Reshaping an antibody Fv against an HxlR-type protein

The starting design was an antibody Fv that sat across a mostly helical face of an HTH hxlR-type domain-containing protein from an unclassified Phenylobacterium.

Target: MRWGDLAADDCPIARVQSVIGDRWTALILRDALRGVTRFDGFHARLACSRMMVSKRLAHLVECGVLEQRPYQFNPVRYDYLPTERGRALGPILKMMAQWGEAWMPKASQA

Starting design: VH: EVQLQQSGPELEKPGASVKISCKASGYTFTDYFMNWVKQSNGKSLEWIGNIDSEFGKISYNQKFKGRATLTVDKSSSTAYMQLKSLTSEDSAVYYCARSDSLDQVMDYWGQGTTLTVSS VL: DIQMTQSPASLSASVGETVTITCRASKNIYNALAWYQQKQGKSPQLLVYNAFFLAEGVPSRFSGSGSGTQFSLKINSLQPEDFGSYYCQHILSPEKTFGGGTKLEIK

Backbone model:
Amino acid sequence: MRWGDLAADDCPIARVQSVIGDRWTALILRDALRGVTRFDGFHARLACSRMMVSKRLAHLVECGVLEQRPYQFNPVRYDYLPTERGRALGPILKMMAQWGEAWMPKASQA
Amino acid sequence: EVQLQQSGPELEKPGASVKISCKASGYTFTDYFMNWVKQSNGKSLEWIGNIDSEFGKISYNQKFKGRATLTVDKSSSTAYMQLKSLTSEDSAVYYCARSDSLDQVMDYWGQGTTLTVSS
Amino acid sequence: DIQMTQSPASLSASVGETVTITCRASKNIYNALAWYQQKQGKSPQLLVYNAFFLAEGVPSRFSGSGSGTQFSLKINSLQPEDFGSYYCQHILSPEKTFGGGTKLEIK
Repeated sequence: MRWGDLAADDCPIARVQSVIGDRWTALILRDALRGVTRFDGFHARLACSRMMVSKRLAHLVECGVLEQRPYQFNPVRYDYLPTERGRALGPILKMMAQWGEAWMPKASQA
Repeated sequence: EVQLQQSGPELEKPGASVKISCKASGYTFTDYFMNWVKQSNGKSLEWIGNIDSEFGKISYNQKFKGRATLTVDKSSSTAYMQLKSLTSEDSAVYYCARSDSLDQVMDYWGQGTTLTVSS
Repeated sequence: DIQMTQSPASLSASVGETVTITCRASKNIYNALAWYQQKQGKSPQLLVYNAFFLAEGVPSRFSGSGSGTQFSLKINSLQPEDFGSYYCQHILSPEKTFGGGTKLEIK
């Protein structure tokens, strides 16, 4: 069900979904908050295509959650760093992890 | 059982340097940041900085930048704080405390290291 | 720089009483506030995170509240083990400023 642009929805949870509400974006943000800054670092930690990582990093920059800082020119390459807005999402991710540990524990071979 | 074991008390002269250690056990050292906190006169708490134990990225309180140096040794699960150009105002108890990268909250603390700086 | 103003600086109370400690931030810190307890001669210990949530093992007589710039820690039905010092801390900006502390003493 589409209600148009989630970023403009009356529901604040829906507005947050416009930022992190897909399969990969919250995991990319998790890794950025952990200290990963480079594209290859993000890609190495996820089982998704380089195109998907590129789109999600661009999305997080557009949302003001990450910012780019060049570390190389010719060609330009970026570090991706959390903003204050991005760091404020960290506690939300922590609660998701706590829920997952409580209700979806990793199975081990008996 | 998470444990942070700090090195013992230090007595130093003004102008000297000191290096305090914090050995972690009971958890995966590289999954957390290590913070350092100064407690003056048994009351005031000041955050000195933290270090990412895996990637080595450091954030400092501006008050301590240039005088404090934070490092880690992943192989021994040990964090270090070096403080140089000591003055009597550096006399305090220093704590290490780990934090989660997501919420930055200091959930386990070391026992503290007393530093006395006197002439 | 975000400054944390904690009050009162000291507080005397009897076992069984309910006390409230407050913390004010110099600017909006949303819910990015932690409370710590430090018993005499011991290290600080996490009590409350994200303004509301009790750390593991913390008794339900403790509660945190507030958002934005005004925060409170409430201790219902004080027990002998609750006496000590309490500190708030913001965790929003890279610098993590503490309040000045509240010493809670037995009357």

Numbering is sequential along each chain; binder residues are marked VH or VL. VH CDR-H1 and CDR-H2 met target R34 and the adjoining loop, while CDR-H3 reached between the helices carrying target L33 and K94. VL lay along the target from E84 to Q98. Every structure and effect on binding here was computed, and none was measured.

The first variant was VH F33L/D100F. VH F33 had grazed target L33 and R34, and VH D100 had formed a salt bridge with target K94. Swapping in the pair left a weaker predicted binder, with no reliable placement. Phenylalanine cannot pair with lysine's charge, a plausible cost, though either mutation could have been responsible.

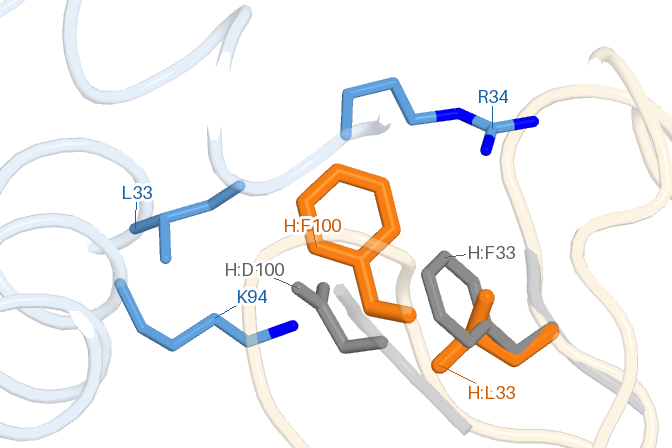
VH F33L/D100F laid onto the earlier pose near target L33, R34 and K94, with old side chains gray, new ones orange and target residues blue. Each close-up shows one of several predicted models, with close polar atoms joined by dashes; a bond that most other predictions lack is treated as absent in the text.

VH Y32V/D100E shrank a tyrosine that brushed target R34 and lengthened the acid facing target K94. For this pair, predicted binding was lower and the pose uncertain. Keeping the charge was not enough: perhaps the reach mattered, or perhaps the tyrosine supported its loop.

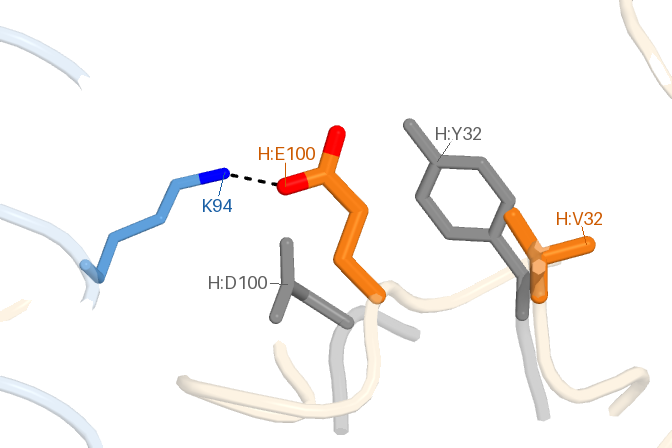
VH Y32V/D100E, with target K94.

VH F33Y/F55L added a hydroxyl near target L33 and R34 and replaced the ring resting on target G35 and V36. Against the starting design, it lost on predicted affinity and found no dependable pose. Glycine exposes backbone that a flat ring may cover better than leucine does.

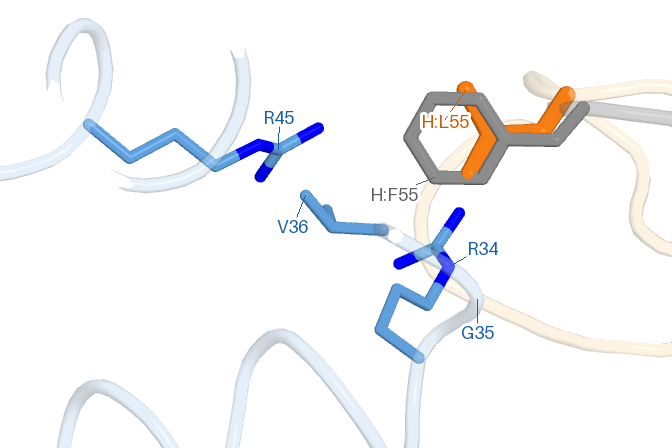
VH F55L, with target R34, G35, V36 and R45.

In VL A32M/P94I, the alanine had made no lasting contact, and the proline had leaned on target R87. These mutations gave a stronger predicted binder, which became the best design so far. VL M32 reached target A88 and P91, while VL I94 stayed against R87. Methionine probably filled an empty nonpolar space, although its contribution was not isolated.

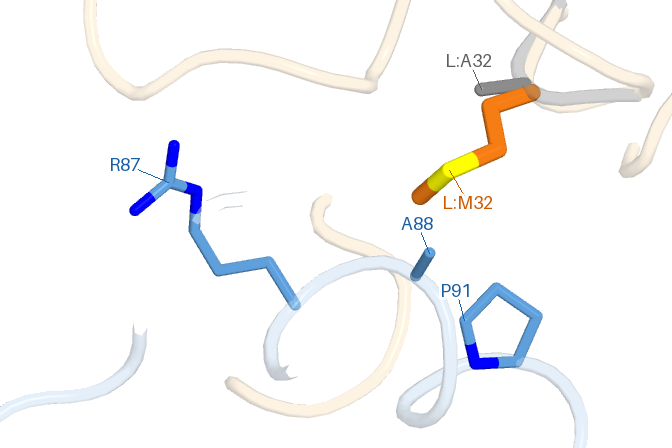
VL A32M, with target R87, A88 and P91.

On that background came VH F55L/L102R. The ring had covered target G35 and V36, and the leucine had nestled among target L33, G90, L93 and K94. Predicted binding was much lower, with no trustworthy pose. Arginine likely suited a greasy hollow beside a lysine poorly, and the ring was gone too.

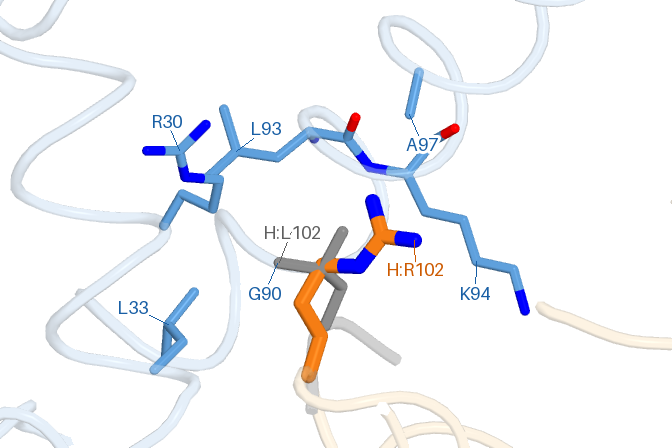
VH L102R laid onto the earlier pose among target R30, L33, G90, L93, K94 and A97.

VH F33I with VL K27E/N50D changed residues that had skimmed target L33 and R34, paired with target E84, and grazed target P91, respectively. Against the best design so far, it lost heavily on predicted affinity and could not be placed with confidence. Reversing the charge at VL 27 may have turned attraction to target E84 into repulsion.

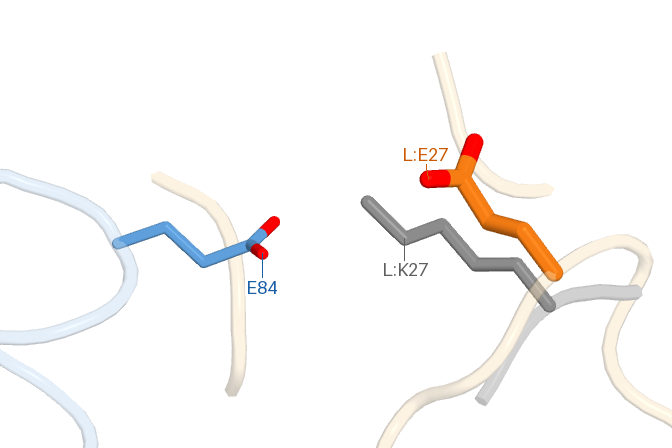
VL K27E, with target E84.

VH F55Y/D100I/L102E altered the ring on target G35 and V36, the acid paired with target K94, and the leucine between the helices. The swap left a far weaker predicted binder without a settled pose. Losing a salt bridge while putting charge into a nonpolar hollow seemed costly, so little could be said about the tyrosine.

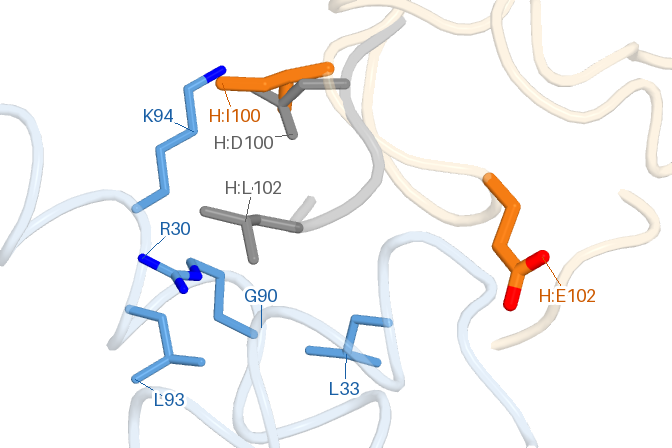
VH D100I/L102E laid onto the earlier pose near target R30, L33, G90, L93 and K94.

VH K57R/S101K replaced a lysine without a steady partner and a serine lying against target R34. Predicted binding was much higher, making this the best design so far. VH R57 hydrogen-bonded to the backbone of target G35, and VH K101 to that of R34 while packing against it. Long donors apparently reached free carbonyl oxygens, which could explain how a lysine was welcome beside an arginine.

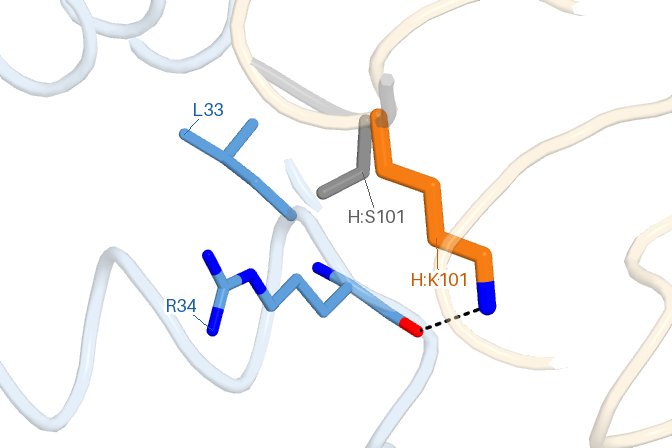
VH S101K, with target L33 and R34.

Next was VL S93R/I94Y, where the serine had brushed target R87 and the isoleucine had packed against it. The variant lost to the best design so far on predicted affinity. VL R93 formed a salt bridge with target E84, and VL Y49 hydrogen-bonded to target Q98. However, VL K27 lost its bridge to E84, and VL Y94 hardly met R87. The arginine seemingly traded one bridge for another while packing suffered.

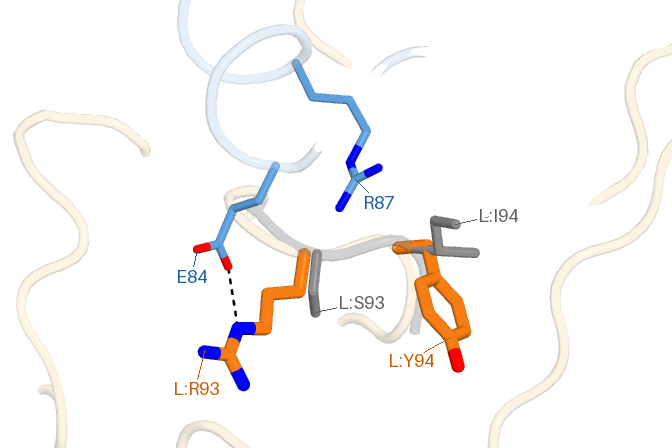
VL S93R/I94Y, with target E84 and R87.

VH F55V/D100Y returned to the ring over target G35 and V36 and the partner of target K94. It left a much weaker predicted binder, with no convincing pose. Valine offers less surface and tyrosine no negative charge, so both contacts may have suffered.

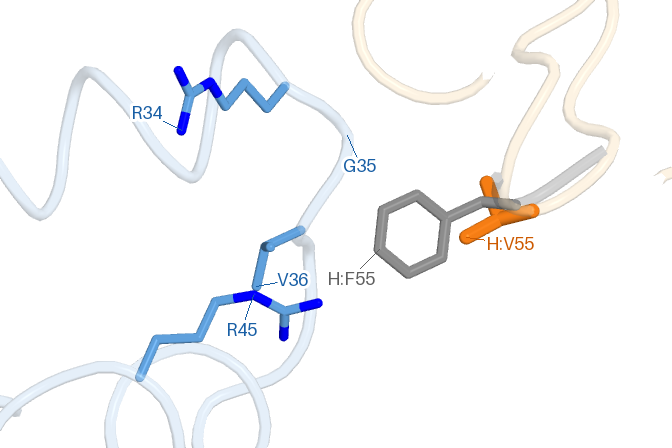
VH F55V, with target R34, G35, V36 and R45.

VH R57V with VL K27L/S93H changed the donor to target G35, the partner of target E84, and the serine near target R87. For this combination, predicted binding was lower. VL H93 packed against and hydrogen-bonded to E84, but VH V57 and VL L27 held no steady contact. The histidine apparently could not repay the lost polar interactions.

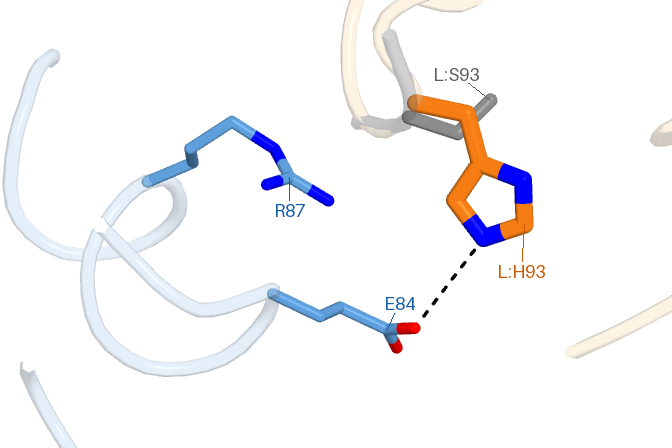
VL S93H, with target E84 and R87.

VH L102T with VL I94V shortened side chains that had packed against target R30, L33, L93 and K94, and against target R87, respectively. It fell behind the best design so far on predicted affinity. The threonine touched target G90, L93 and K94 but lost R30 and L33, and the valine only grazed R87. Although VL Y49 bonded to target Q98, both sites seemed underfilled.

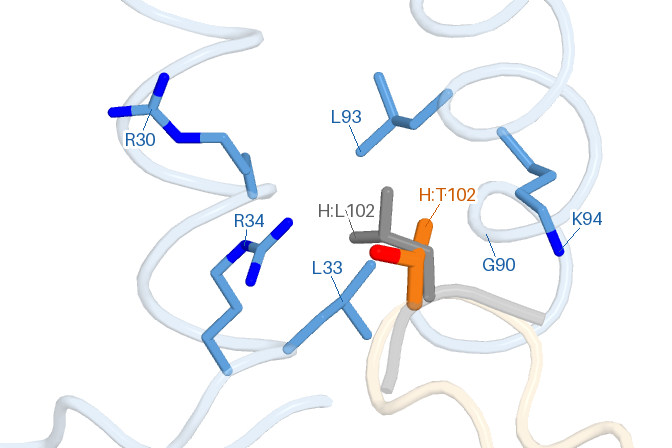
VH L102T, with target R30, L33, R34, G90, L93 and K94.

In VH K101A with VL L92I, the lysine had bonded to the backbone of target R34, and the leucine had packed on target E84 while its backbone bonded to target R87. The swap left a far weaker predicted binder. VL I92 kept those contacts, and both VH A101 and VH F55 lay against R34, but the lysine's hydrogen bond was gone. That loss was the likelier cause, though isoleucine's branching might also have mattered.

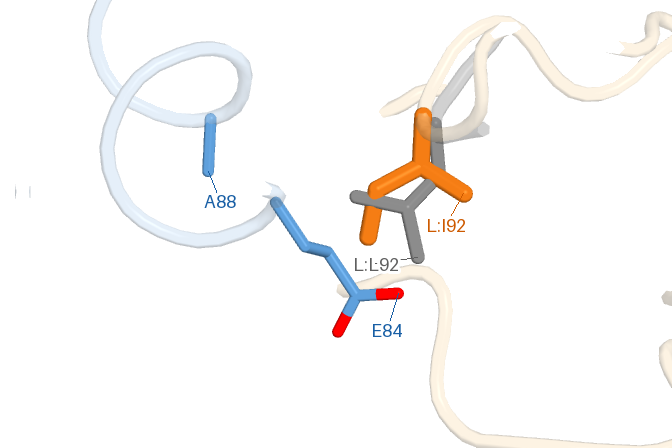
VL L92I, with target E84 and A88.

VH F55M/R57K with VL Y49H changed the ring on target G35 and V36, the donor to G35, and a framework tyrosine then just brushing target Q98. Predicted binding was much lower. The methionine kept only G35, VH K57 had no stable partner, and VL H49 skimmed target M95 and Q98. VH K101 also lost its bond to target R34, suggesting that the contacts around this loop supported one another.

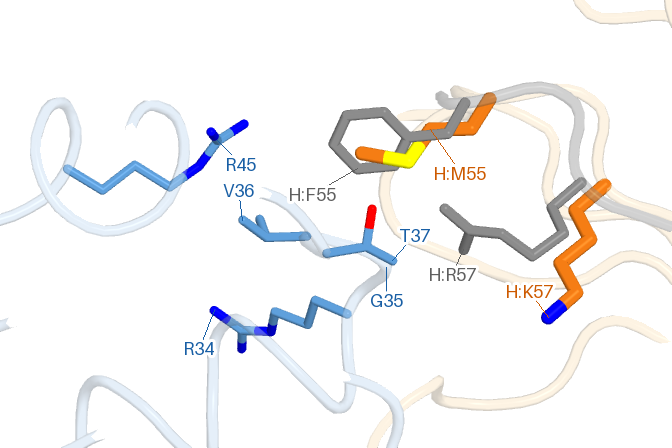
VH F55M/R57K, with target R34, G35, V36, T37 and R45.

VH R57F with VL K27P replaced the residues bonded to target G35 and E84. Against the best design so far, it lost badly on predicted affinity. The phenylalanine packed on target T37 and VL Y49 bonded to target Q98, while the proline made no lasting contact. Again, new contacts seemed insufficient to replace the backbone bond and salt bridge.

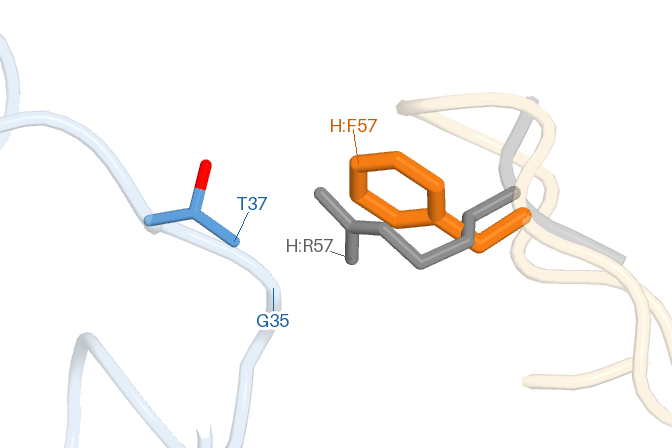
VH R57F, with target G35 and T37.

VH D52N came with VL Y30H/F52V. The aspartate, initially paired with target R34, by now only grazed R34 and G35, and neither VL residue steadily touched the target. The swap gave a stronger predicted binder and was kept. VH N52 hydrogen-bonded to the backbone of R34, plausibly because an amide can donate where a carboxylate cannot. The VL positions remained out of contact, leaving any contribution from them unexplained.

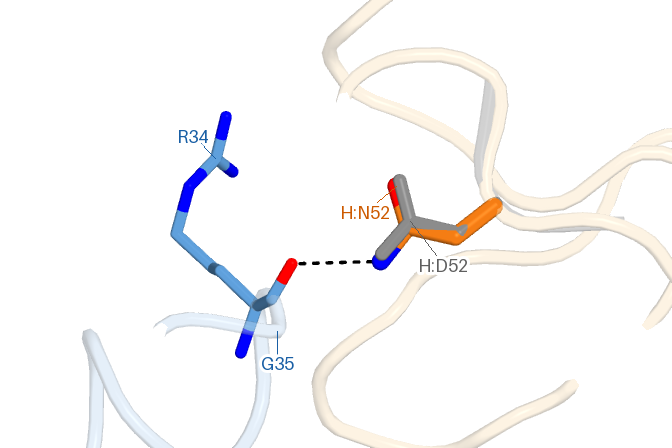
VH D52N, with target R34 and G35.

That variant was the best overall, carrying VH D52N/K57R/S101K and VL Y30H/A32M/F52V/P94I. Its interface was confidently modelled, and its predicted binding was far stronger than at the start.

Final design: VH: EVQLQQSGPELEKPGASVKISCKASGYTFTDYFMNWVKQSNGKSLEWIGNINSEFGRISYNQKFKGRATLTVDKSSSTAYMQLKSLTSEDSAVYYCARSDKLDQVMDYWGQGTTLTVSS VL: DIQMTQSPASLSASVGETVTITCRASKNIHNMLAWYQQKQGKSPQLLVYNAVFLAEGVPSRFSGSGSGTQFSLKINSLQPEDFGSYYCQHILSIEKTFGGGTKLEIK

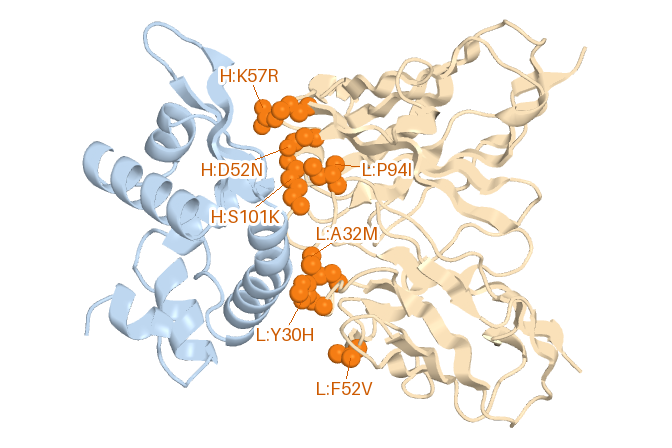
The whole final complex, with the target pale blue, the binder pale orange and side chains that differ from the start as orange spheres.

What did this target want? Mutations always came in groups, so individual preferences remained inferences. The predictions favored hydrogen-bond donors aimed at the backbone of target R34 and G35, namely VH N52, K101 and R57, with the ring of VH F55 over target G35 and V36. They favored nonpolar side chains that fit the helices: VH L102 between target L33 and L93, VL M32 on target A88 and P91, and VL I94 on target R87, with VL L92 against target E84. Complementary charges completed the interface, with VH D100 facing target K94 and VL K27 facing target E84, while the unmutated VH D31 and E54 paired with target R34 and R45.

The predictions argued against charging or shrinking VH L102, replacing VH F55 with an aliphatic side chain, and giving up the backbone bonds or established salt bridges for a new contact nearby.